# Side chains at a nanobody interface with a nucleoside phosphorylase

A site built largely from β-strands poses a mixed chemical problem. Exposed backbone groups need hydrogen-bond partners to replace water, while small, aromatic and acidic side chains each call for a different kind of neighbour. The target here, pyrimidine/purine nucleoside phosphorylase from *Aliivibrio fischeri*, presents such a site to a nanobody binder.

Target sequence: MLTVNSYFEDKVKSIGFEQNSNAISVGVMLPGNYTFGTAAAEKMSVITGALTIKRSTDADWVTFSSGEDFSVEGNSSFEVKVEIETAYLCEYL

Starting nanobody sequence: QLQLVESGGGLVQAGGSMRLSCAASRNDPFVYQGWHRQAPGKQRELVAKIIHAIKTYADSVKGRFTISRDNTKNTVYLQMNSLKVEDTAVYYCAAFSREAGQWYWGQGTQVTVSS

Co-folded model of the target and the binder:
């Protein structure tokens, strides 16, 4: 069954699903600044666009573009700056 | 403020069934929703969780308990079948909001299984 998620007043939307016993979502972020918390660890992959992020352990902002990925620890958070509409994949670990 | 409200607990005979409900006070996107329980003198333990469509159960309840979600009511359920005396505990629902960056917990509902 597909799950539709909406964050930040519809500025970020995703579709969640299961694949090979893994929880996955595919989504789009509109331009904006967001903060996401994590319960489980997450692996974020950029499909098209770019995400400029800062995790609690990062010294400064880091930009990830199409074809790149990054990880966020569980029980943590990350800030995101989005300049253009960006599609992503999130794997919950 | 977002609140989780549990209902459905009470007294049941061993071998019986009971369904717990957990309703969210507003429509928030929860990726992680689950049920935990705490027996007297023990630590709180995970019973079941749902992440999107993936359901995970403690070994002690597999095959007897089922977690489900009603998307139209913002409500998560725990169907408990073949109840045992050792299932007696306070049951808490929990949800994590990625947007708020925090866990939300209900006040708990008592389940008592008598022989």

All structures and binding outcomes here are computed rather than measured. Each mutant is compared with the parent sequence, meaning the best design so far. Mutations are always in the binder, and numbering runs sequentially along each chain, not by an antibody scheme.

## The CDR loops and the surface around target Y7 and Y92

If a mutant with P to H at position 29 and R to S at position 98 were built, would it bind better than the parent sequence?

Result: Probably not; it is predicted to fall short. In CDR3, S98 keeps the backbone hydrogen bond to target G37 but loses arginine's salt bridge to target E42 and its packing against target Y7 and F36. In CDR1, H29 still meets target S6 but gives up Y7. Either mutation could be responsible.

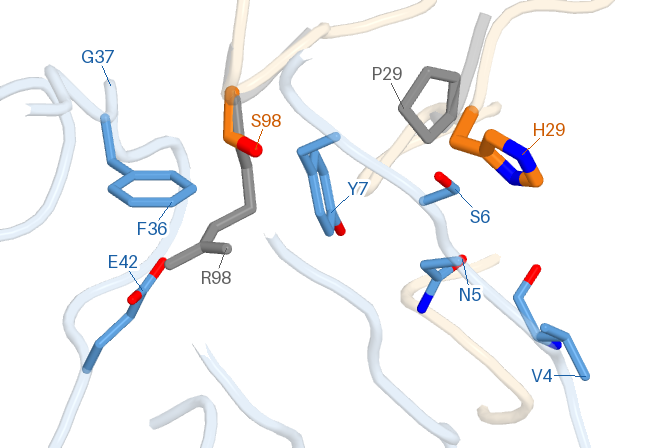
R to S at position 98 and P to H at position 29 near target S6, Y7, F36, G37 and E42, with old side chains gray, new ones orange and target residues blue. Throughout, dashed lines are the polar contacts of just the one model drawn; a bond that most other predictions lack is treated as absent in the text.

Would H to L at position 52 with F to L at position 96 hurt the binder's grip?

Result: No, predicted binding holds about steady, and the parent sequence stays. In CDR2, L52 trades target G16 for A23 while keeping Y92. In CDR3, L96 still covers target T38 and A39, though not G37. New hydrogen bonds from binder R98 and W103 may offset packing lost in CDR1.

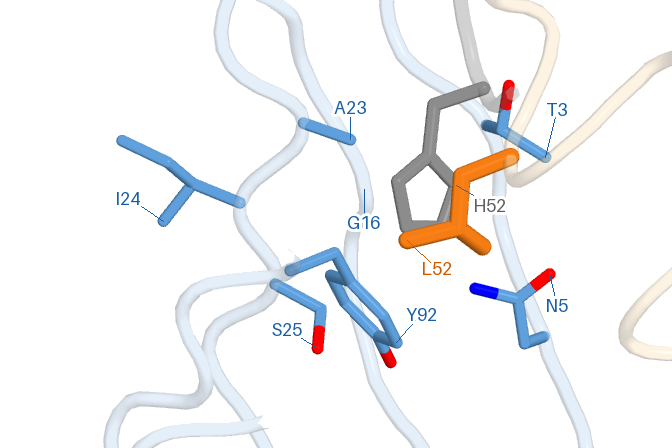
H to L at position 52, near target G16, A23 and Y92.

Does combining P to F at position 29 with R to I at position 98 enhance affinity?

Result: No, predicted affinity is greatly diminished. The mutant has no reliable modelled placement, so its contacts are unknown. Isoleucine cannot replace arginine's salt bridge to target E42, but F29 may also contribute.

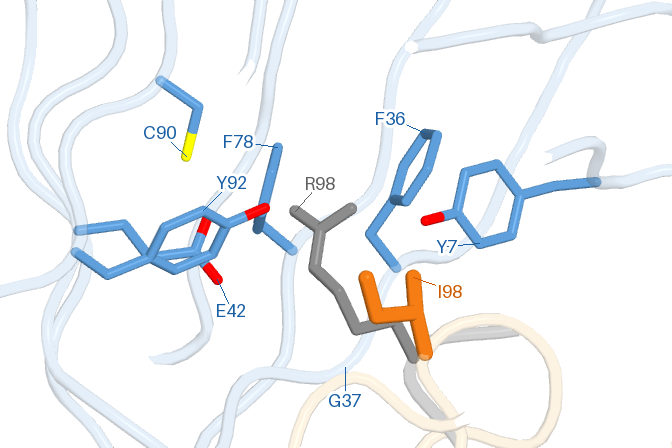
R to I at position 98, near target Y7, F36, G37 and E42.

How is binding affected by H to I at position 52 with E to D at position 99?

Result: Hardly at all, by prediction, and neither mutation is kept. I52 rests against target G16 and Y92 as histidine does. In CDR3, the shorter D99 preserves the hydrogen bond to the backbone of target F8 and adds contact with Y7, suggesting that either acid can serve.

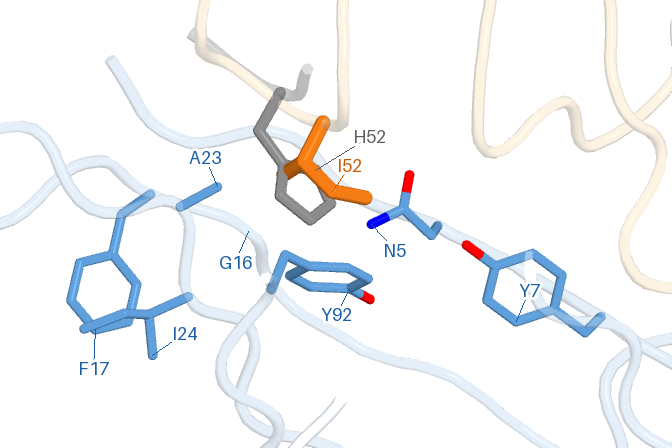
H to I at position 52, near target G16, A23 and Y92.

Does Y to H at position 32 favour binding or disfavour it?

Result: It favours predicted binding, and H32 enters the parent sequence. The smaller CDR1 ring stays against target A39 and Y92 while leaving A40, and binder H52 gains a hydrogen bond to target S25. Less bulk may let the neighbouring loop settle more favourably.

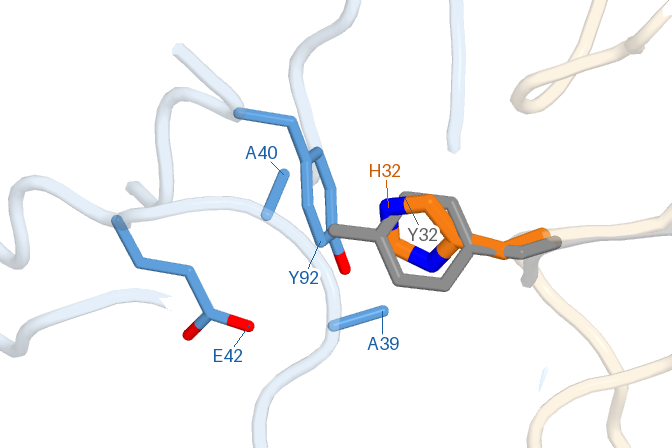
Y to H at position 32, near target A39, A40 and Y92.

## The target's G37 to A39 and N5 to F8 stretches

Would a mutant with I to V at position 51 and F to V at position 96 outdo the parent sequence?

Result: Probably not; it is predicted to fall far short, with no dependable bound structure. In the parent sequence, CDR2's I51 contacts target A23 and Y92, and F96 covers target G37, T38 and A39. Valine may be too short at either position.

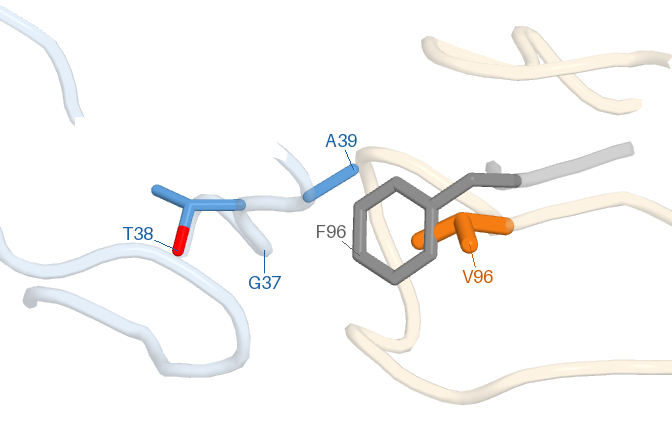
F to V at position 96, near target G37, T38 and A39.

Would P to D at position 29 with E to D at position 99 loosen the binder's hold?

Result: Yes, binding is expected to weaken. D29 leaves target Y7, meets N5 and hydrogen-bonds to the S6 backbone. D99 keeps its bond to target F8 but shifts its packing to Y7. Since D99 is tolerated in an earlier pairing, the cost of partly burying a charge at position 29 is a plausible, unproven cause.

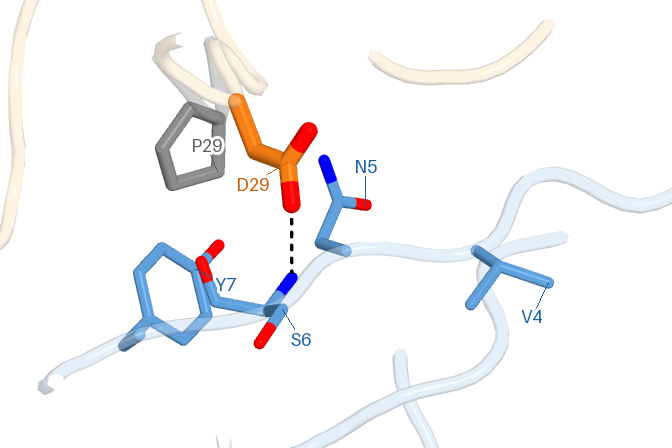
P to D at position 29, near target N5, S6 and Y7.

Does H to M at position 32 raise affinity above that of the parent sequence?

Result: No, computed affinity drops. Methionine keeps target A39 but loses Y92, and the bond from binder H52 to target S25 disappears. A compact ring seems to suit this spot better than a flexible chain.

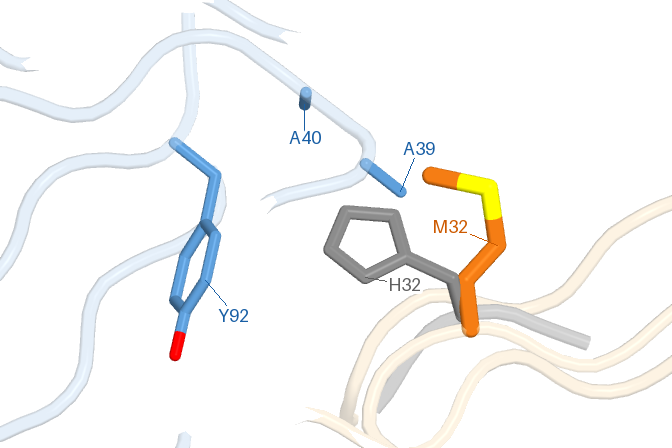
H to M at position 32, near target A39, A40 and Y92.

How does binding respond to F to I at position 96?

Result: Very negatively, according to the prediction, and no trustworthy bound arrangement emerges. This mutation isolates position 96, where phenylalanine lies over target G37, T38 and A39. Leucine is tolerated alongside L52, so the trouble may be isoleucine's branching next to the backbone, a shape that valine shares.

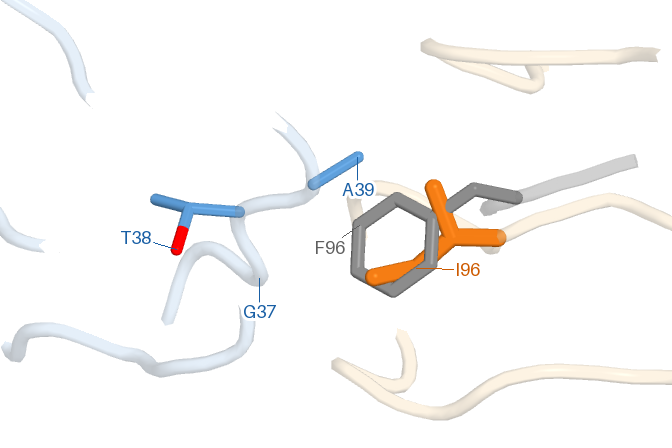
F to I at position 96, near target G37, T38 and A39.

Does P to I at position 29 help binding or hinder it?

Result: It helps modelled binding, and I29 is carried forward. Isoleucine only grazes target N5, S6 and Y7, whereas proline sits against S6 and Y7, so local packing does not explain the gain. Removing proline's constraint may let the loops adjust, and binder H52 does gain a hydrogen bond to the backbone of target I24.

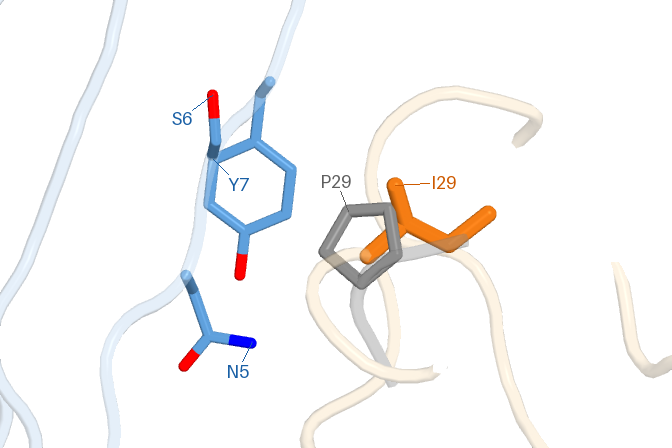
P to I at position 29, near target N5, S6 and Y7.

If F to S at position 30 and F to H at position 96 were made together, would the mutant beat the parent sequence?

Result: Probably not; predicted binding is far weaker. In CDR1, S30 loses the hydrogen bond from the F30 backbone to target N5 and merely brushes Y7. H96 retains phenylalanine's contacts and adds a bond to the backbone of target T38. The contacts point toward position 30, though this pair cannot settle the matter.

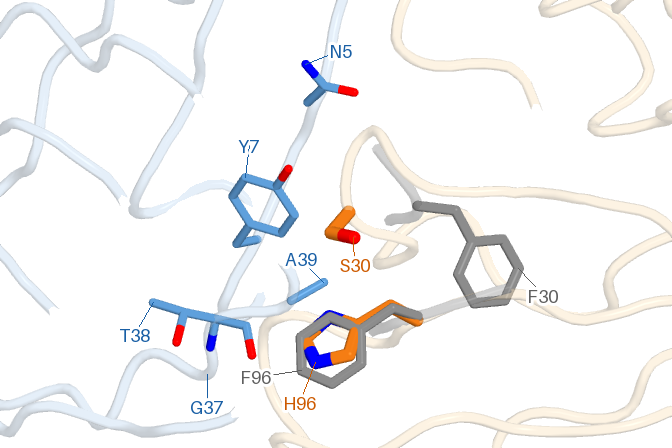
F to H at position 96 and F to S at position 30, near target N5, Y7, G37, T38 and A39.

Would I to F at position 29 hurt the binder's grip?

Result: Yes, it is predicted to weaken binding. The light contact shifts from target N5, S6 and Y7 to V4 and N5. The larger ring apparently finds no useful packing here.

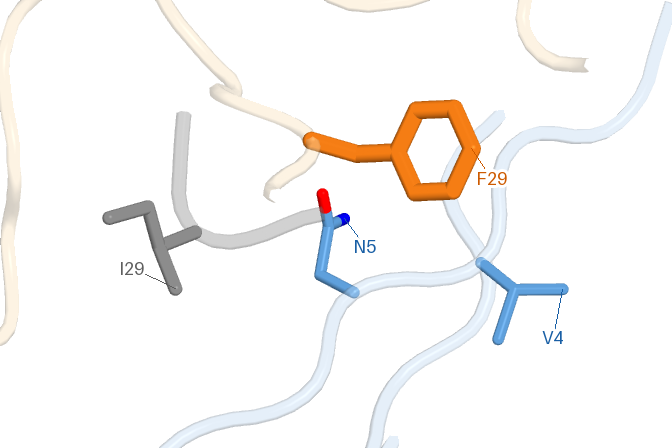
I to F at position 29, near target V4 and N5, with the old binder laid onto the new pose.

Does N to T at position 27 with D to L at position 28 enhance affinity?

Result: No, predicted affinity falls sharply. N27 only skims target N5, but the D28 backbone hydrogen-bonds to target N5 and S6. Neither replacement holds a stable contact, and binder H52 loses its bonds to target I24 and S25. A change in CDR1 shape may be spreading across the interface.

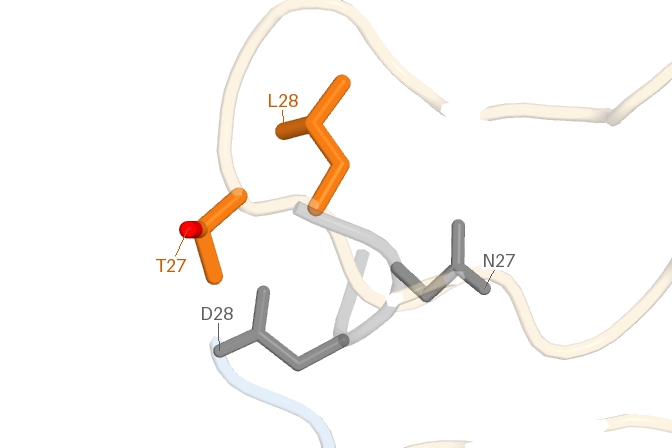
D to L at position 28 and N to T at position 27, with the old binder laid onto the new pose and no target residue close enough to draw.

How is binding affected by D to P at position 28 with F to L at position 96?

Result: Predicted binding suffers greatly, and the binder cannot be placed with confidence. Proline lacks a backbone NH and restricts loop shape, which could disrupt the bonds to target N5 and S6. The earlier tolerance of L96 makes P28 the likelier cause, without proving it.

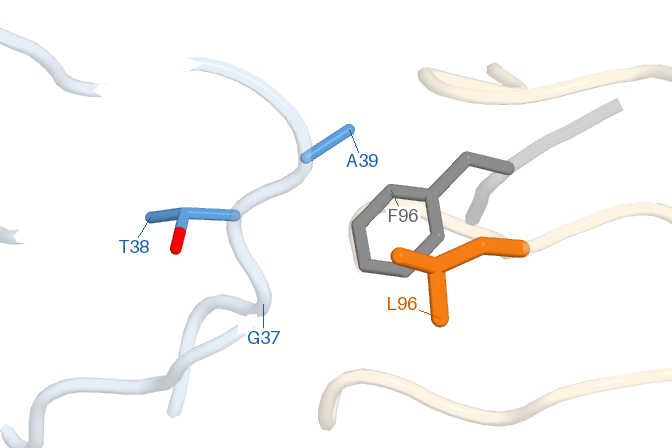
F to L at position 96, near target G37, T38 and A39.

Does F to S at position 30, on its own, favour binding or disfavour it?

Result: It strongly disfavours predicted binding, so S30 could account for the earlier loss alongside H96. Position 30 still hydrogen-bonds to target N5, and binder D28 gains contact with target Y7, so the contacts do not explain the drop. Phenylalanine may support CDR1 from within the nanobody.

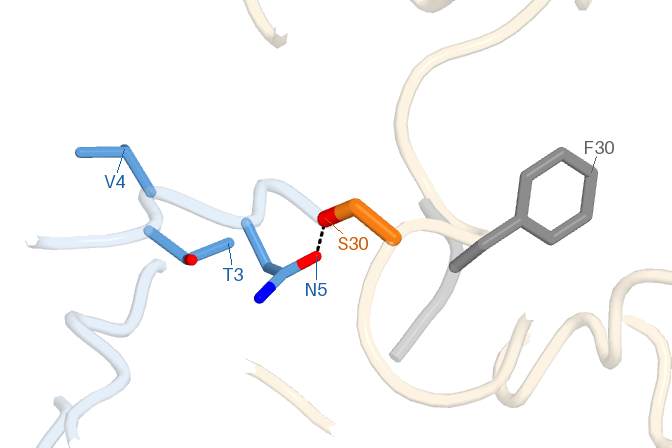
F to S at position 30, near target T3, V4 and N5.

## CDR2 and the target strands around G16 and A23

Would a mutant with H to L at position 52 and K to P at position 55 bind better than the parent sequence?

Result: Most likely, yes; predicted binding improves, and both mutations are kept. L52 gives up histidine's hydrogen bonds to target I24 and S25 but adds T3 and Y92 to its packing against G16 and A23. Neither K55 nor P55 makes lasting contact with the target.

Elsewhere, the binder's A53 backbone bonds to target E18, and framework R69 and N71 reach target M1 and T3, respectively. Binder I54 loses target N22, and binder W103 loses target A39. Proline may reshape CDR2 to suit leucine, but neither mutation is tested alone.

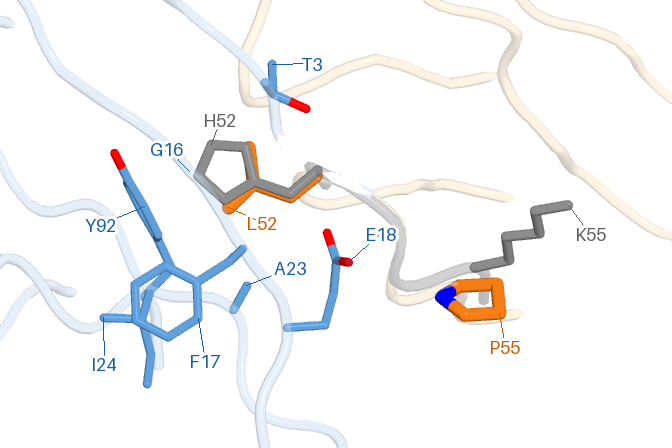
H to L at position 52 and K to P at position 55, with target T3, G16, E18, A23 and Y92.

## The whole interface

The best design in the series carries I29, H32, L52 and P55. It is predicted to bind far better than the start, with a confidently modelled interface.

Final sequence: QLQLVESGGGLVQAGGSMRLSCAASRNDIFVHQGWHRQAPGKQRELVAKIILAIPTYADSVKGRFTISRDNTKNTVYLQMNSLKVEDTAVYYCAAFSREAGQWYWGQGTQVTVSS

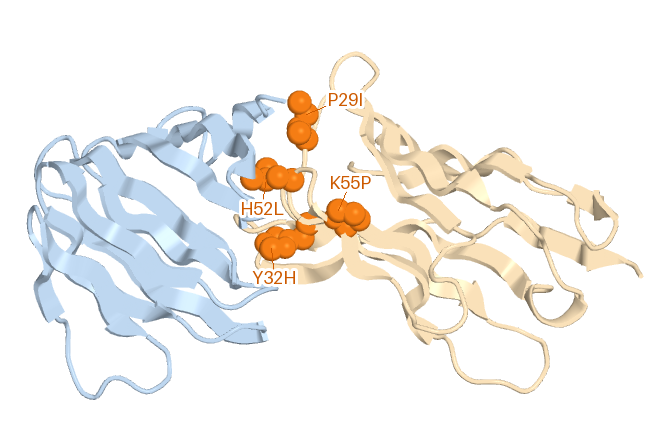
The final complex, with the target pale blue, the binder pale orange and side chains that differ from the start as orange spheres.

In CDR3, the predictions favour phenylalanine at position 96 over target G37 to A39, arginine at 98 opposite target E42, and an acid at 99 beside the backbone of target F8. Around target A23 and Y92, they favour a compact histidine at binder position 32 and aliphatic side chains at 51 and 52, with L52 accompanied by P55. Beside target N5 and S6, they favour isoleucine at binder position 29, with N27, D28 and F30 preserved.

The clearest predicted liabilities in the binder are isoleucine at 96 and serine at 30, followed by methionine at 32 and phenylalanine at 29. Paired mutations also argue, less directly, against valine at 96, an acid at 29, and replacing D28 or R98.